# A nanobody against a glycolipid-binding domain-containing protein

The target was a glycolipid-binding domain-containing protein from Phyllobacteriaceae.

Target sequence: MPEDVKIIRWREWDGPGLEHLVLQERAGEVSADSVAVCSGQTPFAVRYRIACDVGWHARRVVVDMIGSGRTLVLAADGDGRWTRDGLPMPELDGIFDPDLTITPFTNTLPIRRLQLSAGQSAEITTAFIDFPALTVVANPQRYTCLEEGRRYLYESRASDFRRELEIDRNGLVVDYPDFWRRG

Starting nanobody, numbered sequentially along the chain: QVQLQESGGGLVQAGGSLKLSCTASGLTDDINTLGWFRQIARKKREFVASILLRNGRTNYLDSVKGRFIISRDDAKNTLYLQMNSLKPEDTAVYYCAASESYQGRGIAEVYGYWGQGTQVTVSS

The predicted pose of the binder on its target:
Amino acid sequence: MPEDVKIIRWREWDGPGLEHLVLQERAGEVSADSVAVCSGQTPFAVRYRIACDVGWHARRVVVDMIGSGRTLVLAADGDGRWTRDGLPMPELDGIFDPDLTITPFTNTLPIRRLQLSAGQSAEITTAFIDFPALTVVANPQRYTCLEEGRRYLYESRASDFRRELEIDRNGLVVDYPDFWRRG
Amino acid sequence: QVQLQESGGGLVQAGGSLKLSCTASGLTDDINTLGWFRQIARKKREFVASILLRNGRTNYLDSVKGRFIISRDDAKNTLYLQMNSLKPEDTAVYYCAASESYQGRGIAEVYGYWGQGTQVTVSS
Repeated sequence: MPEDVKIIRWREWDGPGLEHLVLQERAGEVSADSVAVCSGQTPFAVRYRIACDVGWHARRVVVDMIGSGRTLVLAADGDGRWTRDGLPMPELDGIFDPDLTITPFTNTLPIRRLQLSAGQSAEITTAFIDFPALTVVANPQRYTCLEEGRRYLYESRASDFRRELEIDRNGLVVDYPDFWRRG
Repeated sequence: QVQLQESGGGLVQAGGSLKLSCTASGLTDDINTLGWFRQIARKKREFVASILLRNGRTNYLDSVKGRFIISRDDAKNTLYLQMNSLKPEDTAVYYCAASESYQGRGIAEVYGYWGQGTQVTVSS
């Protein structure tokens, strides 16, 4: 069994931002609790928590924009039904993965859930959560396993945005070129 | 008030070039991304290009990559789109847009500010 608690830090590639994640994997659930400090024209900081079931299906995403009073709660029933702050959000029907633009952690979620073999790809749609506005939209993406347990290609289906992600043995990002690195 | 105004559209032959401009006023410190979108009649707006203000990083629609160049003149608060090797399928109304988005990706729903559009027509 893997270690139950991991502490992971990421640094912004070309800025002073930093993330501190506490990740707990226990029988029956996965829990992520993190603070991300983000550069921008106006810098901001976010506390987020994500809970997943054993299949790495996200069940709850809680976001707190530190110092502003702005929050977001997304909840899922495990069958692809979502609410935002308690209200149904049918445009997210069938989605299993959040994608938070402040962190590489959420890339781990589809990597762990999909269990792709080398050369395999999967087309997915994520609950794409953009910051600092806290906009939530469905966003089609593709993941390709380039080397099992090591390298994955992440692609947006809307543009030429694509990055080869290096991950560790737990599926956590080590290198997200141009955006984040482990540190 | 954030205001965006496009100019430079027009009629051009296939294979030709055109440069669009977007003057921006009232940009707040919360704006992180500027971009271009286009719309063909009866279709949703399509992402064309974006530039992240923090570091100048760009993204492009795959079909325009290598032909279109997004750029910005900070001194003039003007966003540009240089369009080369134009094709009839590039015919559209082109919109300048601005977003608070931290990562500058090409998703129209995260852009909160839009210009009025400028028509580009590429004849065969």

None of these binders was made or assayed, so every structure and binding effect here is a prediction.

## CDR3 and its neighbors

The first step was S101N in CDR3, where the serine hydrogen-bonded to the target's D130. Predicted binding was stronger. Asparagine kept the bond and also lay against D130, so its extra bulk may have improved the fit, although the binder's Y102 lost a backbone bond to the target's F131. This design became the reference, the best so far and the basis for further edits.

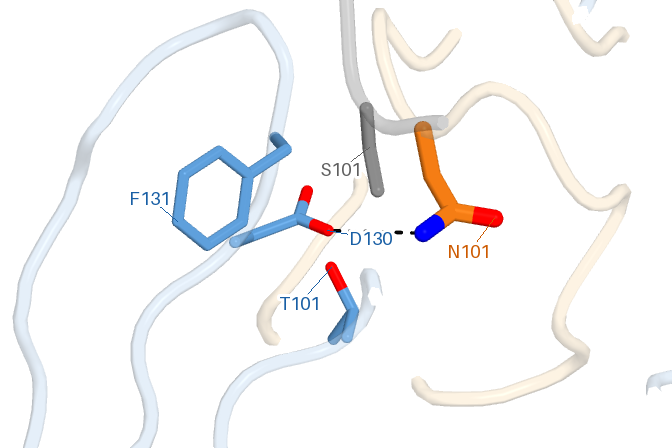
S101N near the target's T101, D130 and F131, with the old side chain gray, the new one orange and target residues blue. Each close-up shows one of several predicted models, with close polar atoms joined by dashes; a bond that most other predictions lack is treated as absent in the text.

Next came N32D, R54K and R105Y together. On the target, N32 had bonded to the Q41 backbone, R54 had formed a salt bridge with D14 and touched S39 through Q41, and R105 had rested on T101 and F179. The result was a predicted loss. D32 preserved its contacts, K54 bonded only to the S39 backbone, and Y105 traded F179 for F128. Both binder positions 54 and 57 lost their bridges to D14, a plausible cost, though no single edit could be blamed.

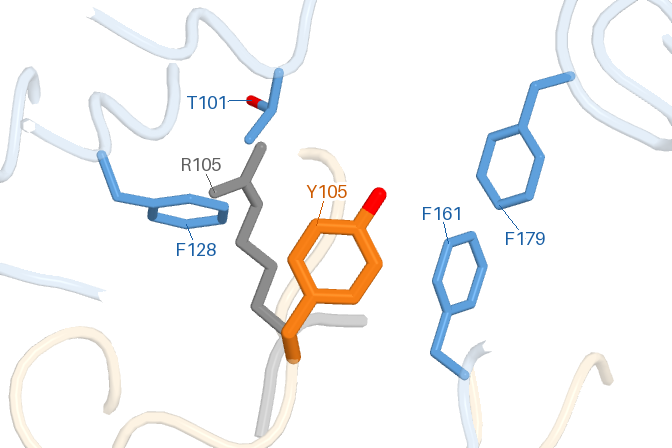
R105Y with the target's T101, F128, F161 and F179, the old binder laid onto the new pose.

G106W replaced a glycine whose backbone bonded to the target's S159. It weakened predicted binding. The tryptophan reached the target's F161 and F179, but the binder's N101 lost its bond to D130 and its Y102 left the target's I102. In this setting, accommodating the ring seemed to cost the rest of the loop more than it returned.

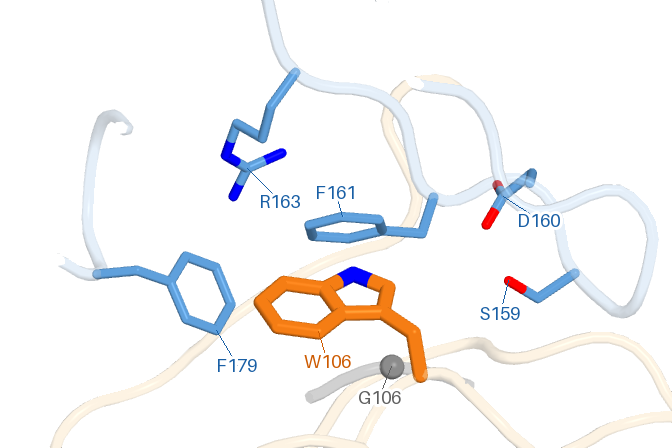
G106W beside the target's S159, D160, F161, R163 and F179.

## The edge at the target's Q41 and T42

In CDR2, L53I changed a leucine that leaned on the target's Q41. Predicted binding was essentially unchanged. Isoleucine leaned on the same residue, suggesting that this contact was indifferent to where the side chain branched.

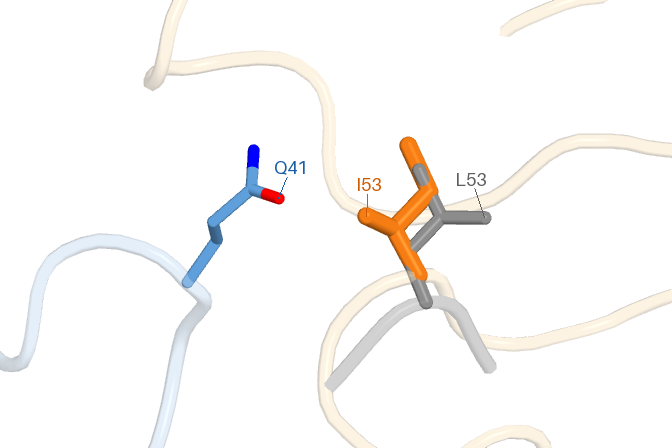
L53I next to the target's Q41.

D29L altered a CDR1 aspartate that only grazed the target's Q41 and T42. This too made no appreciable difference to predicted binding. Leucine was just as distant, so neither charge nor hydrophobicity probably had much to act on. Neither this edit nor L53I was kept.

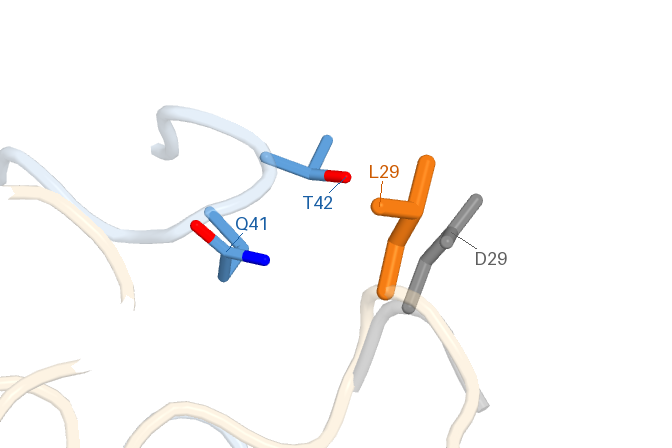
D29L near the target's Q41 and T42.

## Binder position 102 and the surrounding loops

The following step combined N32S, Y102N and V110T. N32 had bonded to the target's Q41 backbone, Y102 had nestled among its C38, F44 and I102, and V110 had covered its F128 and D130. Predicted binding fell. S32 lost the bond, N102 moved to the target's S39 and G40, and T110 kept the valine's partners. Vacating a hydrophobic pocket was a likely cost, but it could not be separated from the other edits.

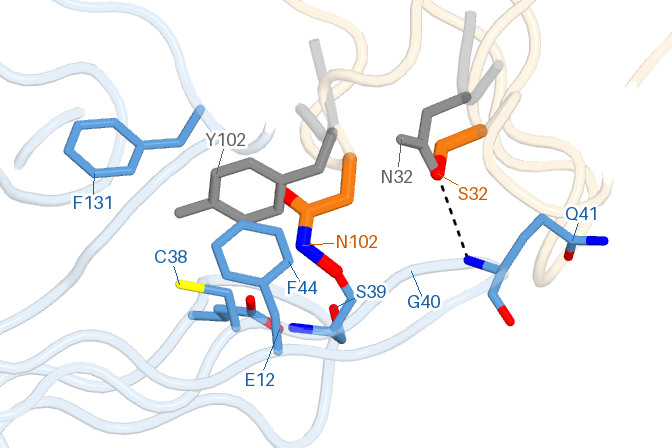
Y102N and N32S with the target's E12, C38, S39, G40, Q41, F44 and F131.

Y102W tested that tyrosine alone, exchanging the ring that sat against the target's C38, F44 and I102. A predicted loss followed. The pose shifted, and tryptophan lay on the target's W180 instead, while the binder's R57 came close to the like-charged R163 of the target. The pocket apparently suited a single ring better than a fused pair.

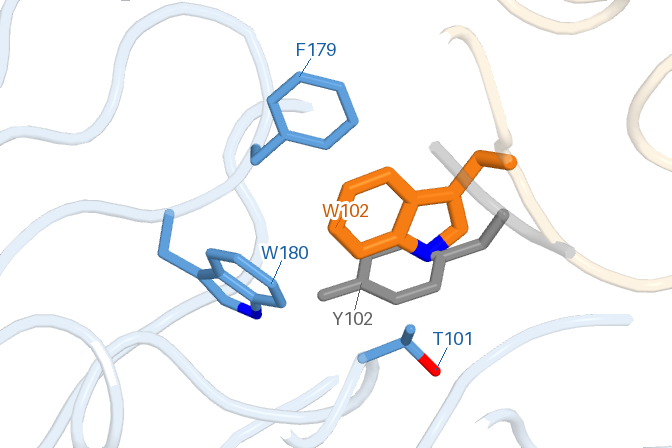
Y102W with the target's T101, F179 and W180, the old binder laid onto the new pose.

N59Y enlarged a CDR2 residue that had scarcely reached the target's R163. Predicted binding stayed level. The tyrosine touched the target's D178, but a ring against a peripheral acidic residue presumably offered little. The S101N design remained the reference.

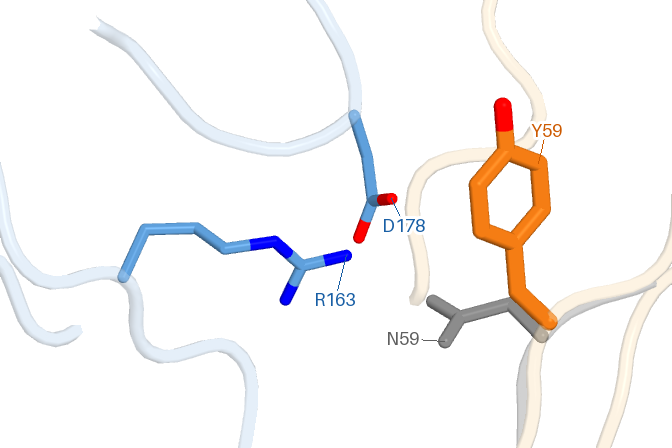
N59Y near the target's R163 and D178.

R54G and G106W were then combined with N101S, which restored the starting serine. On the target, R54 had bridged to D14 and touched S39 through Q41, N101 had bonded to D130, and G106 had made its backbone bond to S159. This brought a predicted gain, and the design became the reference.

The pose shifted. G54 retained a backbone bond to the target's Q41, S101 held D130, and W106 spread across F161, D178 and F179. The binder's framework also engaged, with F47 bonding through its backbone to the target's D160. Since G106W alone had been unfavorable, its value evidently depended on context. Smaller side chains at 54 and 101 may have let the nanobody settle around the tryptophan.

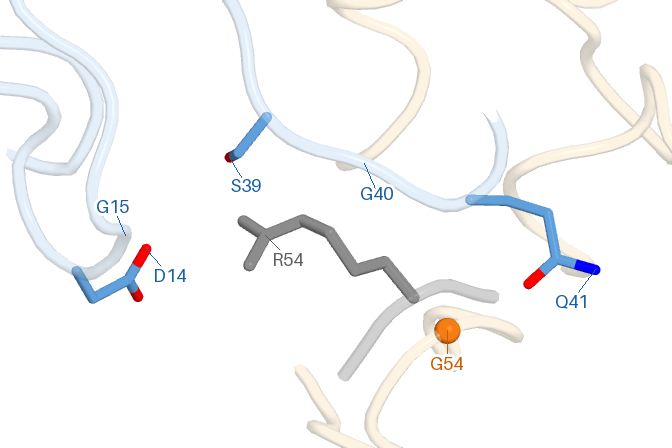
R54G beside the target's D14, G15, S39, G40 and Q41.

D30P, L53H and Y102G were applied to this reference. D30 had no lasting contact, and L53 only brushed the target's Q41. Y102 now hydrogen-bonded to the target's E12, lay against C38, F44 and I102, and paired backbones with F131. The predicted loss was large, and the binder could no longer be placed reliably. Removing the tyrosine side chain was the obvious suspect, though proline or histidine could also have disturbed their loops.

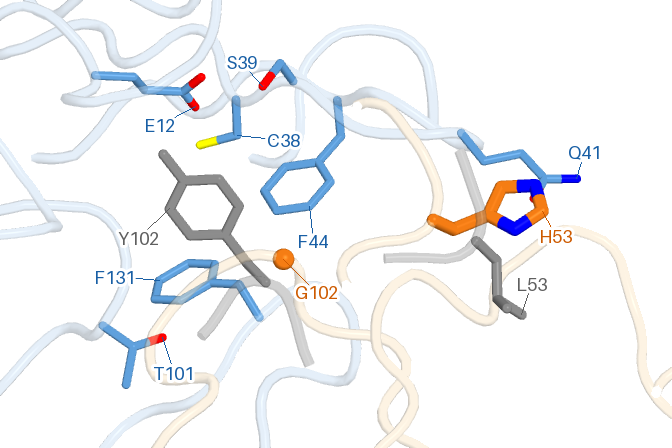
Y102G and L53H with the target's E12, C38, S39, Q41, F44, T101 and F131.

Another step joined R57A, Y102F and E109L. R57 had touched the target's D14 and bonded to its backbone, Y102 had occupied its pocket beside E12, and E109 had bonded to the target's N139, S156 and S159 while touching A158. Predicted binding was much weaker, with no trustworthy pose from which to read contacts. Each edit removed a polar group, including the tyrosine hydroxyl, so lost hydrogen bonds were a reasonable explanation.

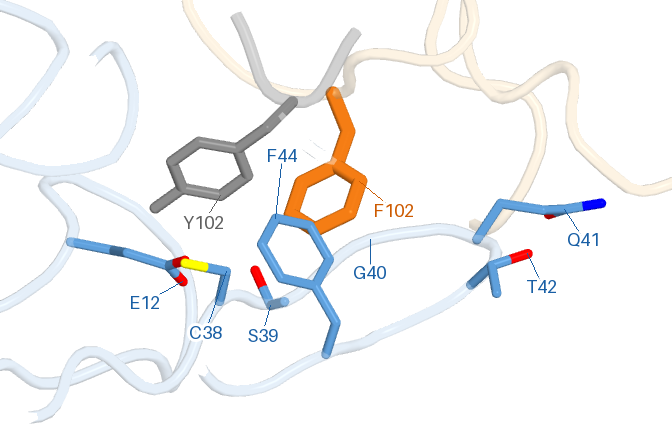
Y102F with the target's E12, C38, S39, G40, Q41, T42 and F44, the variant laid onto the earlier design's pose.

D29E, Y102F and E109T came next. D29 had a backbone bond to the target's T42, while Y102 and E109 had the contacts just described. Again there was a large predicted loss, and the placement was uncertain. This step and the previous one both removed the hydroxyl at 102 and the carboxylate at 109, which suggested that at least one mattered without showing which.

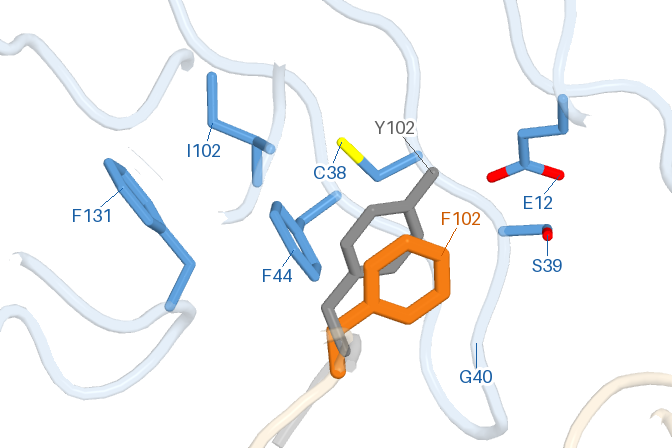
Y102F with the target's E12, C38, S39, G40, F44, I102 and F131.

N32D, L52S and G112D touched all three CDRs. N32 had bonded to the target's Q41 backbone, whereas L52 and G112 had no consistent partners. Predicted binding grew stronger, and all three edits passed into the reference. D32 kept the bond and also pressed against Q41, S52 and D112 stayed clear of the target, and the binder's Q103 lost contact with the target's T101 and W180. These contacts did not readily explain the gain, and no edit could be credited individually.

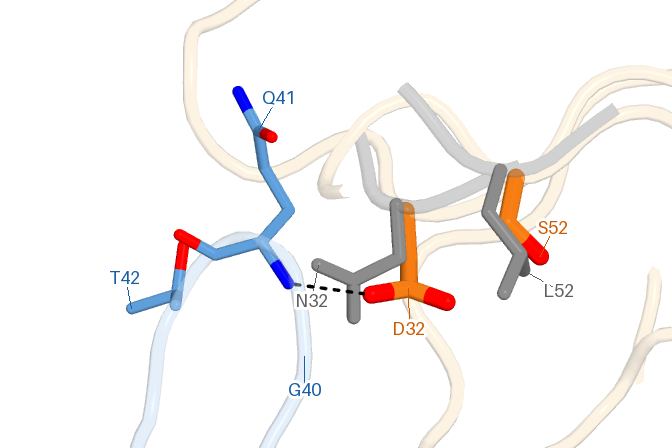
N32D and L52S near the target's G40, Q41 and T42.

## CDR3 at the target's F161 and F179

I107Y replaced an isoleucine seated on the target's F161 and F179. The edit gave a predicted loss. Tyrosine kept F161 but exchanged F179 for F128, and the binder's E109 lost its contact with the target's A158. A compact branched side chain probably fitted beside W106 better than another ring.

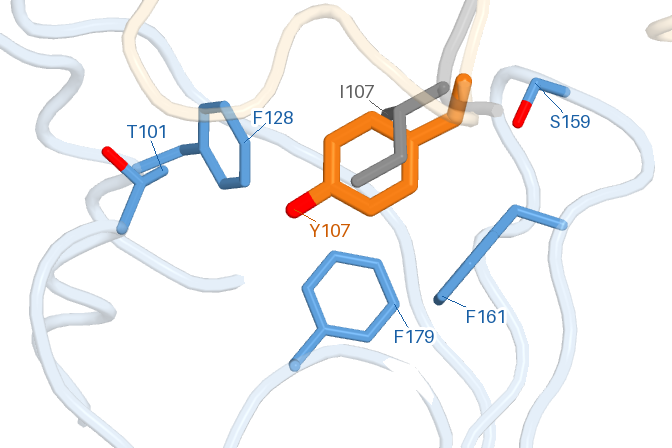
I107Y with the target's T101, F128, S159, F161 and F179.

N55R, W106Q and E109S were made together. N55 had no regular contact, W106 had covered the target's F161, D178 and F179, and E109 had bonded to its N139, S156 and S159. Predicted binding dropped sharply. In a shifted pose, R55 found the target's D14, G15 and S39, Q106 touched F161 and made a backbone bond to S159, and S109 barely reached V137. The arginine's new bonds apparently could not offset the loss of both aromatic packing and the glutamate's network.

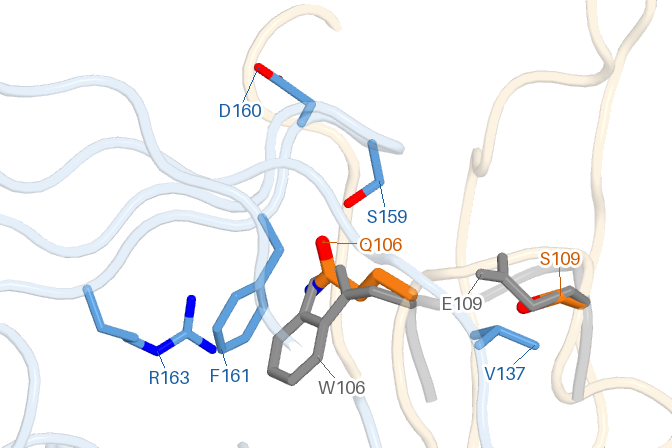
W106Q and E109S with the target's V137, S159, D160, F161 and R163, the old binder laid onto the new pose.

R105F removed an arginine that, in this reference, formed a salt bridge with the target's D14 and bonded to its D178 backbone. On its own it caused a large predicted loss. Phenylalanine turned to the target's F161 and F179, the pose moved, and the framework's F47 lost its bond to the target's D160. The arginine's polar contacts had probably helped fix the binder's orientation, which extra hydrophobic contact could not do.

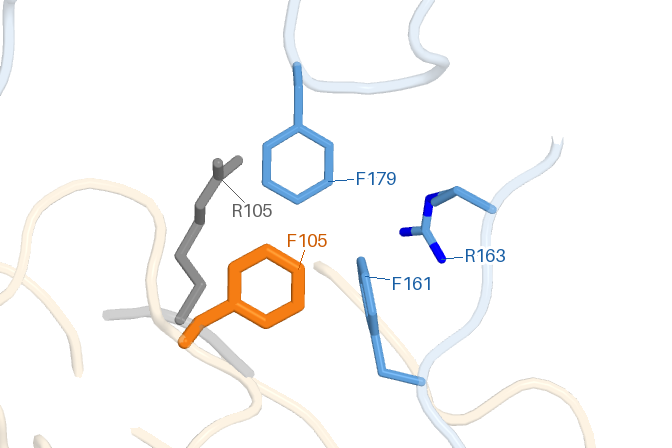
R105F with the target's F161, R163 and F179, the old binder laid onto the new pose.

## The whole interface

The best design carried N32D, L52S, R54G, G106W and G112D, with position 101 back at serine. Its predicted binding was far stronger than that of the starting nanobody, and its interface was modelled with confidence.

Final sequence: QVQLQESGGGLVQAGGSLKLSCTASGLTDDIDTLGWFRQIARKKREFVASISLGNGRTNYLDSVKGRFIISRDDAKNTLYLQMNSLKPEDTAVYYCAASESYQGRWIAEVYDYWGQGTQVTVSS

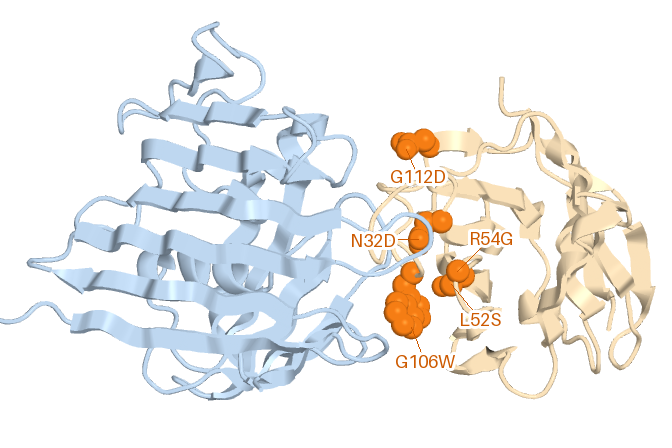
The final complex, with the target pale blue, the binder pale orange and side chains that differ from the start as orange spheres.

The predictions favored an interface carried mainly by CDR3. At binder position 102 they preferred tyrosine, with its ring against the target's C38, F44 and I102 and its hydroxyl available to E12. At 105 they preferred arginine, which joined the binder's R57 at the target's D14. The target's F161 and F179 suited a compact isoleucine at 107 and a tryptophan at 106, the latter favored only alongside G54 and S101. A small polar residue at 101 served the target's D130, and glutamate at 109 reached its N139, S156 and S159, although that glutamate was never edited alone.

Binder positions 29, 53 and 59 tolerated the single edits tried. The predictions argued against tryptophan at 102, phenylalanine at 105, tyrosine at 107, and combinations that stripped the polar groups from 102 and 109. An added ring was no advantage when it displaced the contacts that positioned the loop.